Minibinder substitutions against a Eubacteriales sensor histidine kinase

The target was a sensor histidine kinase from Eubacteriales, possibly a single domain of the protein.

Target sequence: MKKKIYIDIVERSTKNLEALISNFYELSRLEESNYEFNLQNANLKSILSQNIAMFYGDFIKKDINPNIYMEDDIKDIVIDKSAVNRIFANLINNIIKHGDGGVRILLKNEGNYIVSEFVNNAPNLKEDDANKVFERFYIGDKSRSNSSTGLGFSVTKSLVEKLEHKIEASIVKNSFIITIKW

Starting binder sequence: SEIEGLEELLALNEEYLEKGEPKLVKLAAQGKDDEYEETKDQMEPTFDDIIDIKKLLKELKKEQ

Predicted starting complex, target first:
């Protein structure tokens, strides 16, 4: 039994890796442009609202009723709109794929910062494991092994930190919270 | 050994996912959402395999 599992994993992983290498080889043959962030004044409330609206149908399909709070006077900040769209889309998609209830999305001013929070229930996550969600290749519950979630968190952390903002994960009373300070 | 073979396979899978992450970050910064999703889809099977390899290694090491 374990020998069959070992052989199956090795064969499948080797095939998948060969396909990935081939795809990366094709991409490497094309000249890659250097890319910098396109920093401009933008409003996080506008961007977040557009992303929530884009996923509205998915919220309905999953019977998710998010509690959304956005302050009226969110100030413009200098950011890359494309990067922020990806950040918000990744976090909302995570809520849709793994949200059970207790979904909250918050955007507010806090002193000199703007704070966004993305909250969902996570009764099976341990408090010690909260920050591990940003580690590449994190092993958790099998249902959380969906590659869409793991890769999304890793990219999200890279984008937030490259834009020189702060992202944290925490668990409070079975709620999983992603917090970004802008 | 099986443990050594799996450890080498794991390292190779991790290496190529590490090469892919900067590509995803660059595509996101460029606003190339379709290419981002295509590249992410290409990486997902290798990510899933890493998870399975780690679980099997954990089980095999317990038997030692």

All structures and effects described here were computed, by comparing predicted complexes, and none was measured.

What E44P did to predicted binding was weaken it greatly. The binder's Glu44, in the second helix, had rested against target Ser147, whereas the mutant could not be placed on the target with any confidence. Proline lacks the backbone NH needed for helical hydrogen bonding, and a second one directly before Pro45 may have distorted the helix. The starting design remained the parent.

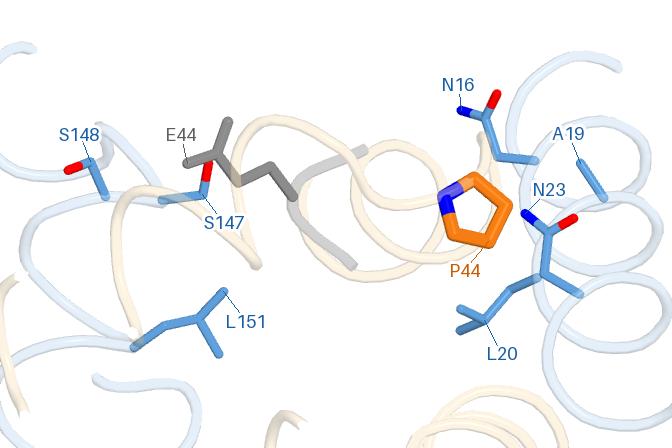
E44P overlaid on the parent's pose, with the old side chain in gray, the new one in orange, and target residues including Ser147, Ser148 and Leu151 in blue. Throughout, dashed lines are the polar contacts of just the one model drawn; the text counts only contacts that most of the models share.

The outcome of D52N was a modelled complex about as stable as before. Binder Asp52 had formed a salt bridge with target Arg12, while the neutral Asn52 lay against target Ile9 instead. That salt bridge seemed dispensable, perhaps because binder Asp49 also paired with Arg12. The substitution was not kept.

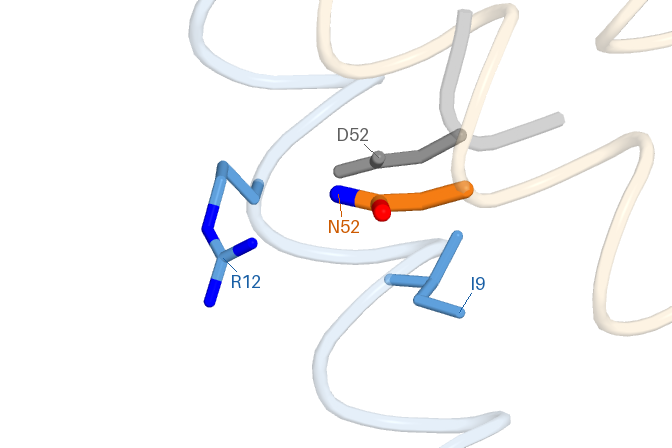
D52N beside target Ile9 and Arg12.

The L17Q/K26Q/G31S mutant was dropped, as it was predicted to bind far worse. In the parent's first helix, Leu17 had touched target Phe137, and Lys26 had met target Tyr35 and hydrogen-bonded to the backbone of target Ser33. The binder's loop residue Gly31 had only grazed target Ser82. The mutant had no reliable pose. Losing a hydrophobic partner for Phe137 or a flexible loop glycine could each have been costly, but the effects could not be separated.

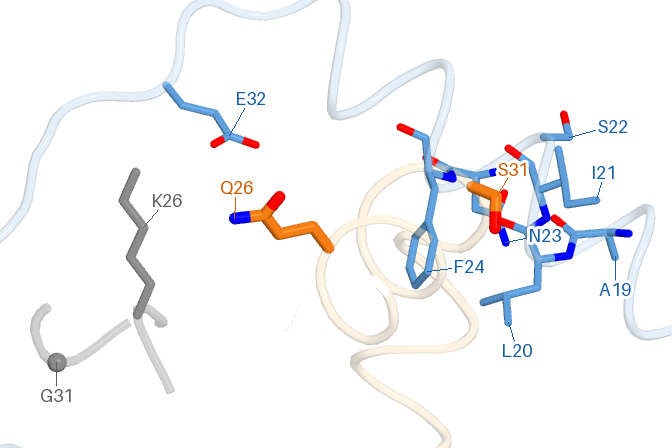
K26Q and G31S overlaid on the parent's pose, with target Ala19 through Phe24 and Glu32.

With T46L, binding to the target rose, according to the model. Thr46, in the binder's second helix, had reached only target Leu20, whereas Leu46 extended to Asn16 and Leu17 on the same target helix. A longer, nonpolar side chain probably covered this leucine-rich surface better, and leucine also favors a helix more than threonine does. This mutant became the parent.

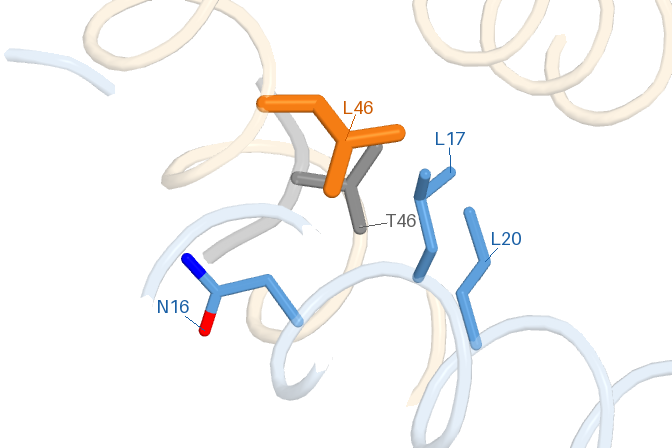
T46L with target Asn16, Leu17 and Leu20.

What Y36H did to computed binding was weaken it. Tyr36, in the binder's second helix, had lain against target Arg86 and Val155 and hydrogen-bonded to Asn90. His36 stayed against Arg86 and formed a hydrogen bond with it, but lost the other partners. The smaller ring apparently could not span the site, and the parent kept its tyrosine.

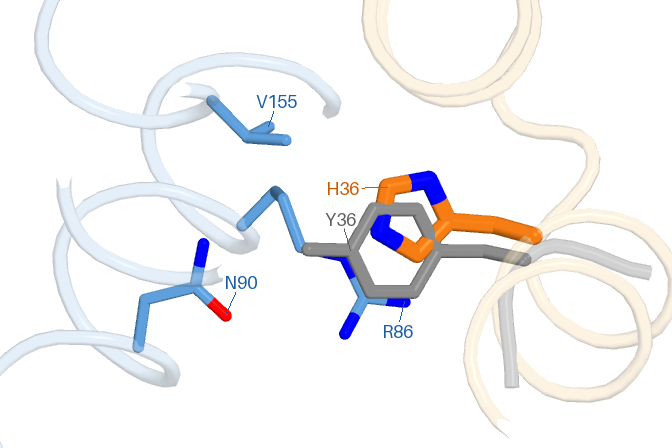
Y36H with target Arg86, Asn90 and Val155.

Y36S/D49Y sharply destabilized the predicted complex and was discarded. Binder Ser36 hardly reached target Arg86 and made neither of tyrosine's contacts with Asn90 and Val155. Binder Asp49 had formed a salt bridge with target Arg12, touched Ser13 and hydrogen-bonded to Asn16. Tyr49 lay against the same residues without the polar bonds. Both sites lost interactions, so either substitution could have contributed.

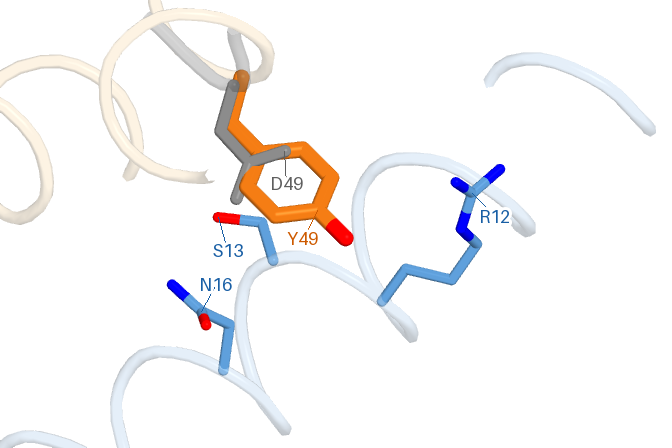
D49Y with target Arg12, Ser13 and Asn16.

The E44T/L46M mutant brought no real gain or loss in predicted binding. Binder Thr44 only brushed target Ser147 and Ser148, where the glutamate had rested on Ser148. Binder Met46 retained target Asn16 and Leu20 but not Leu17. Unless the effects cancelled, methionine was an adequate substitute for leucine, and position 44 did not need glutamate. The parent was unchanged.

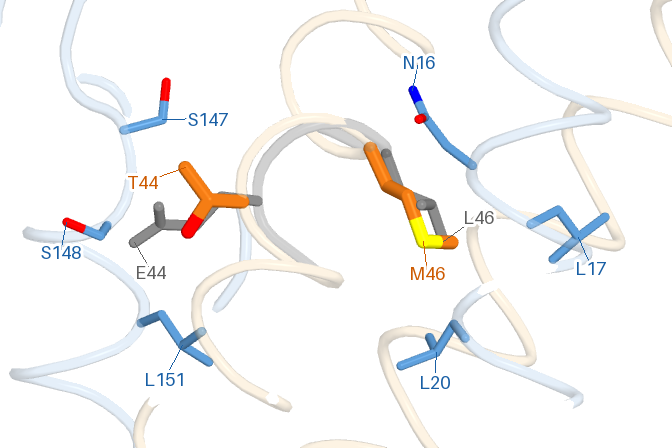
L46M and E44T with target Asn16, Leu17, Leu20, Ser147, Ser148 and Leu151.

With K40F/I53M, modelled binding rose. Both positions lay in the binder's second helix. Lys40 had scarcely touched target Leu151, whereas Phe40 settled against Leu151 and Gly152. Having no side chain, glycine can leave room for a flat ring to approach a helix closely. Binder Met53 made fuller contact with target Ser13 than Ile53 had. Either change could have helped, and both were carried into the new parent.

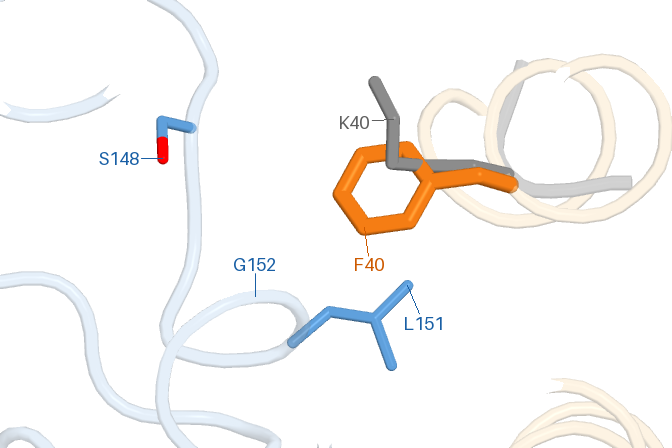
K40F with target Ser148, Leu151 and Gly152.

What L6M/N13H/K26V did to predicted binding was strengthen it. Along the binder's first helix, Met6 lay against target Tyr6, as the leucine had. His13 replaced the asparagine's hydrogen bond to target Ser13 with one to that residue's backbone, and its ring touched Ser13 and Leu17. Lys26 had by then formed a salt bridge with target Glu31 and a hydrogen bond to the Glu32 backbone. Val26 gave these up and nestled against Leu30, Glu32 and Tyr35 in the same target loop. Closer packing may have outweighed the lost polar bonds, though no substitution could be credited alone. This mutant became the parent.

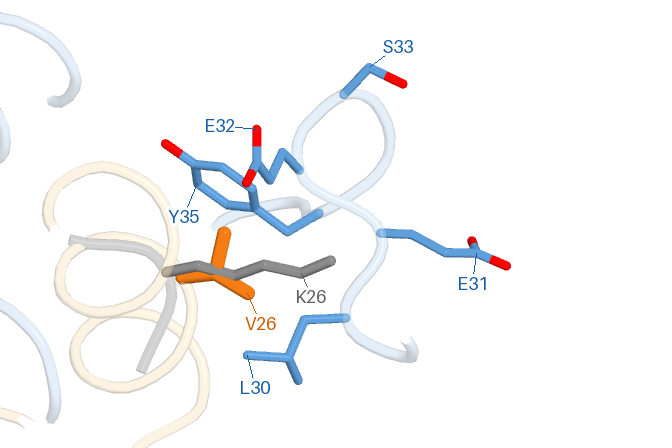
K26V with the target loop residues Leu30, Glu31, Glu32, Ser33 and Tyr35.

The outcome of M6L/K19I/L46V was a much less stable modelled complex, and it was set aside. The contacts offered little explanation. Binder Leu6 still met target Tyr6, binder Ile19 touched target Phe24 as the lysine had, and binder Val46 reached target Asn16, Leu17 and Leu20. Valine, like the original threonine, branches close to the backbone and suits a helix less well than leucine or methionine, but its part in the decline was not isolated.

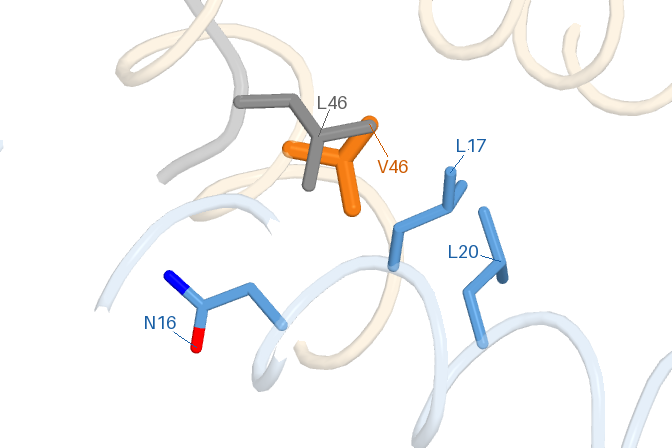
L46V with target Asn16, Leu17 and Leu20.

The L9K/D49E mutant was rejected, with far worse predicted binding. Binder Leu9 had sat against target Val10 and Ser13. Lys9 instead touched Thr14 and formed a salt bridge with Glu11, while binder Glu49 lost the aspartate's bonds to target Arg12 and Asn16. The binder shifted on the target, and the start of its first helix lost contact with target Tyr6. The new salt bridge apparently did not make up for these losses.

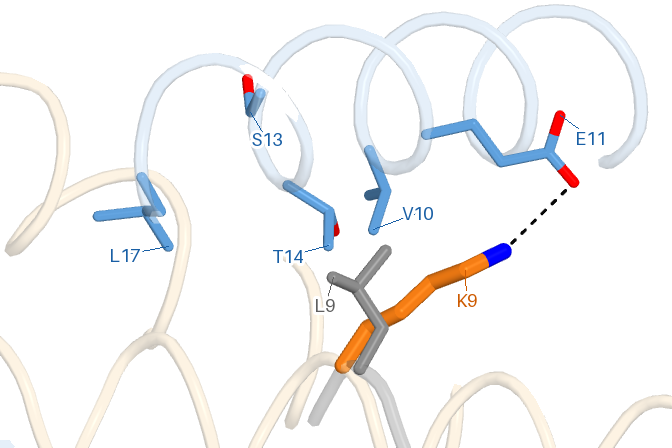
L9K with target Val10, Glu11, Ser13, Thr14 and Leu17.

With Y16Q, binding dropped in the model. Gln16, in the binder's first helix, touched the same target residues as Tyr16, namely Leu17, Ile21 and Phe24. All are hydrophobic, so an aromatic ring probably covered them better than a slim, polar amide. The parent retained Tyr16.

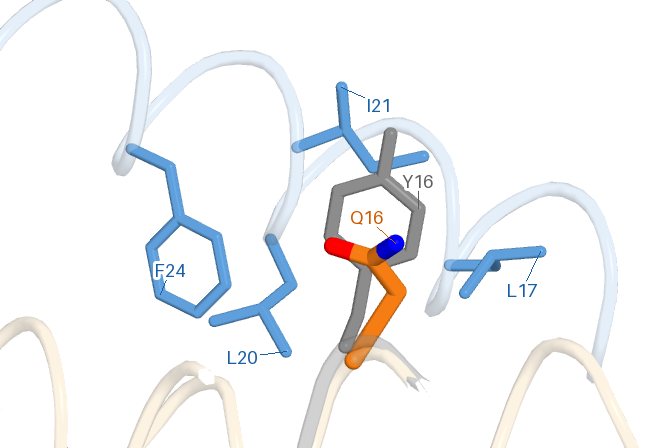
Y16Q with target Leu17, Leu20, Ile21 and Phe24.

E44D/M53I left predicted binding about as it was and was not adopted. Binder Glu44 had formed a salt bridge with target Lys97 in this parent. The shorter Asp44 traded it for hydrogen bonds to target Ser147 and the Ser148 backbone. Binder Ile53 again only skimmed target Ile9 and Ser13. This reversion hinted that Phe40 had mattered more than Met53 in the earlier gain, although Asp44 could have masked a loss.

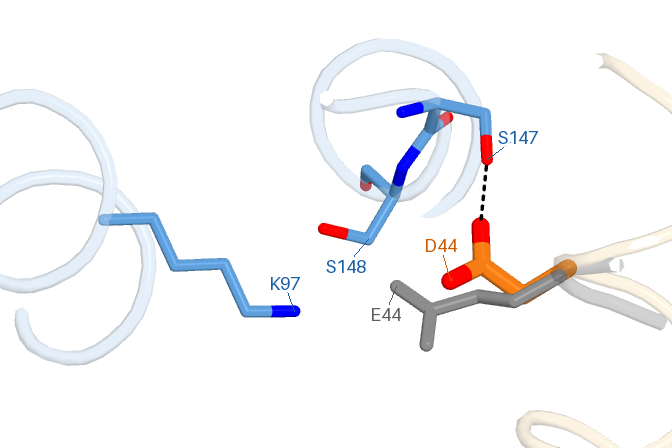
E44D with target Lys97, Ser147 and Ser148.

D49E on its own strongly destabilized the computed complex. Binder Glu49 kept the salt bridge with target Arg12, the contact with Ser13 and the hydrogen bond to Asn16, so the local contacts did not account for the result. The extra methylene may have fitted poorly in a space suited to aspartate. Farther away, binder Lys23 lost its contacts with target Glu32 and the Leu27 backbone. The parent kept Asp49.

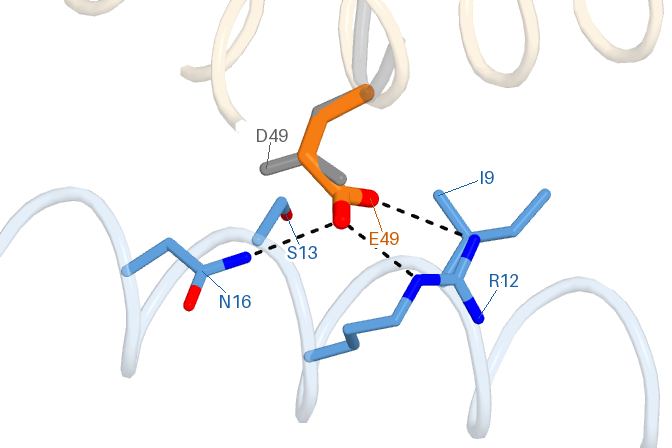
D49E with target Ile9, Arg12, Ser13 and Asn16.

The K23L mutant was dropped, being expected to bind worse. Lys23, in the binder's first helix, had hydrogen-bonded to the backbone of target Leu27 and Leu30 and formed a salt bridge with Glu32. Leu23 lay against target Phe24, Leu27 and Ser28 but could make none of those bonds. The lysine's amine probably suited the carbonyls exposed where this target helix ends, as well as the nearby acid.

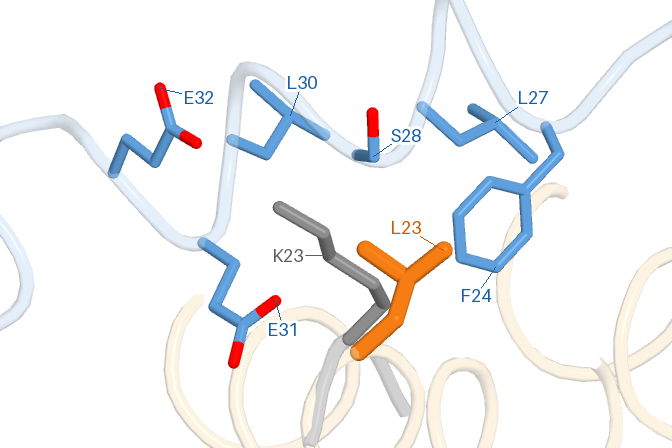
K23L with target Phe24, Leu27, Ser28, Leu30, Glu31 and Glu32.

With E37Y/D49Q, predicted binding fell steeply, and the parent stood. Binder Tyr37 replaced a salt bridge to target Arg86 with a hydrogen bond and close contact. Binder Gln49 hydrogen-bonded to target Ser13, Asn16 and the Arg12 backbone, but lacked the charge to pair with Arg12. Each arginine thus lost an acidic partner. The two effects were not separable, although the result matched every other mutant that had replaced Asp49.

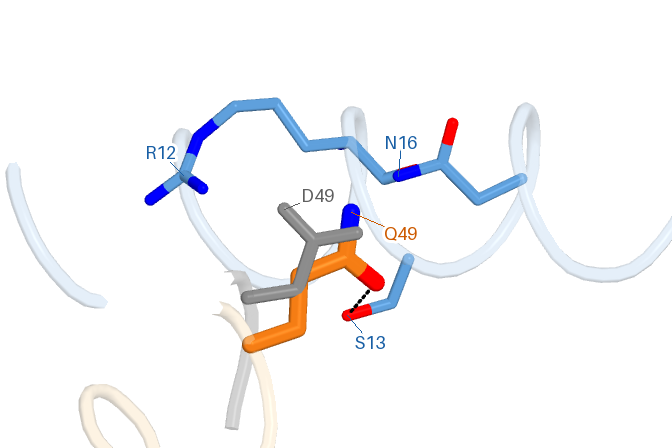
D49Q with target Arg12, Ser13 and Asn16.

The best design overall was the parent carrying L6M/N13H/K26V/K40F/T46L/I53M. It had a confidently modelled interface and was predicted to bind far better than the starting design.

Final binder sequence: SEIEGMEELLALHEEYLEKGEPKLVVLAAQGKDDEYEETFDQMEPLFDDIIDMKKLLKELKKEQ

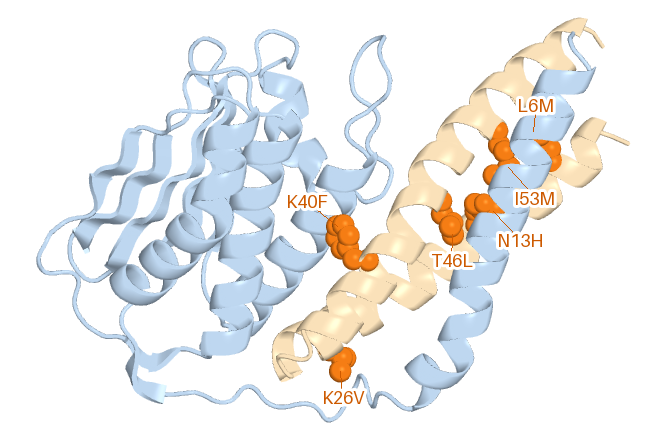
The final complex, with the target in pale blue, the binder in pale orange, and side chains that differ from the start as orange spheres.

For this target, the predictions favored nonpolar coverage combined with a few closely fitted polar groups. The best-supported hydrophobic and aromatic choices on the binder were Tyr16 over target Leu17, Ile21 and Phe24, Leu46 (or perhaps methionine) against target Asn16 and Leu17, and Tyr36 spanning target Arg86, Asn90 and Val155. Among charged binder residues, the predictions favored the short, acidic Asp49 at target Arg12 and Asn16, and the basic Lys23 at target Glu32 and the neighboring backbone.

Binder Phe40 against target Leu151 and Gly152, His13 by target Ser13, and Val26 by target Leu30 and Tyr35 were favored only as parts of combined changes. Binder positions 44, 52 and 53 appeared more tolerant. The predictions argued against proline at position 44, a longer side chain at 49, removing the charge at 23, and smaller replacements for either interface tyrosine. Less directly, they also argued against polar residues in place of the binder's Leu9 and Leu17.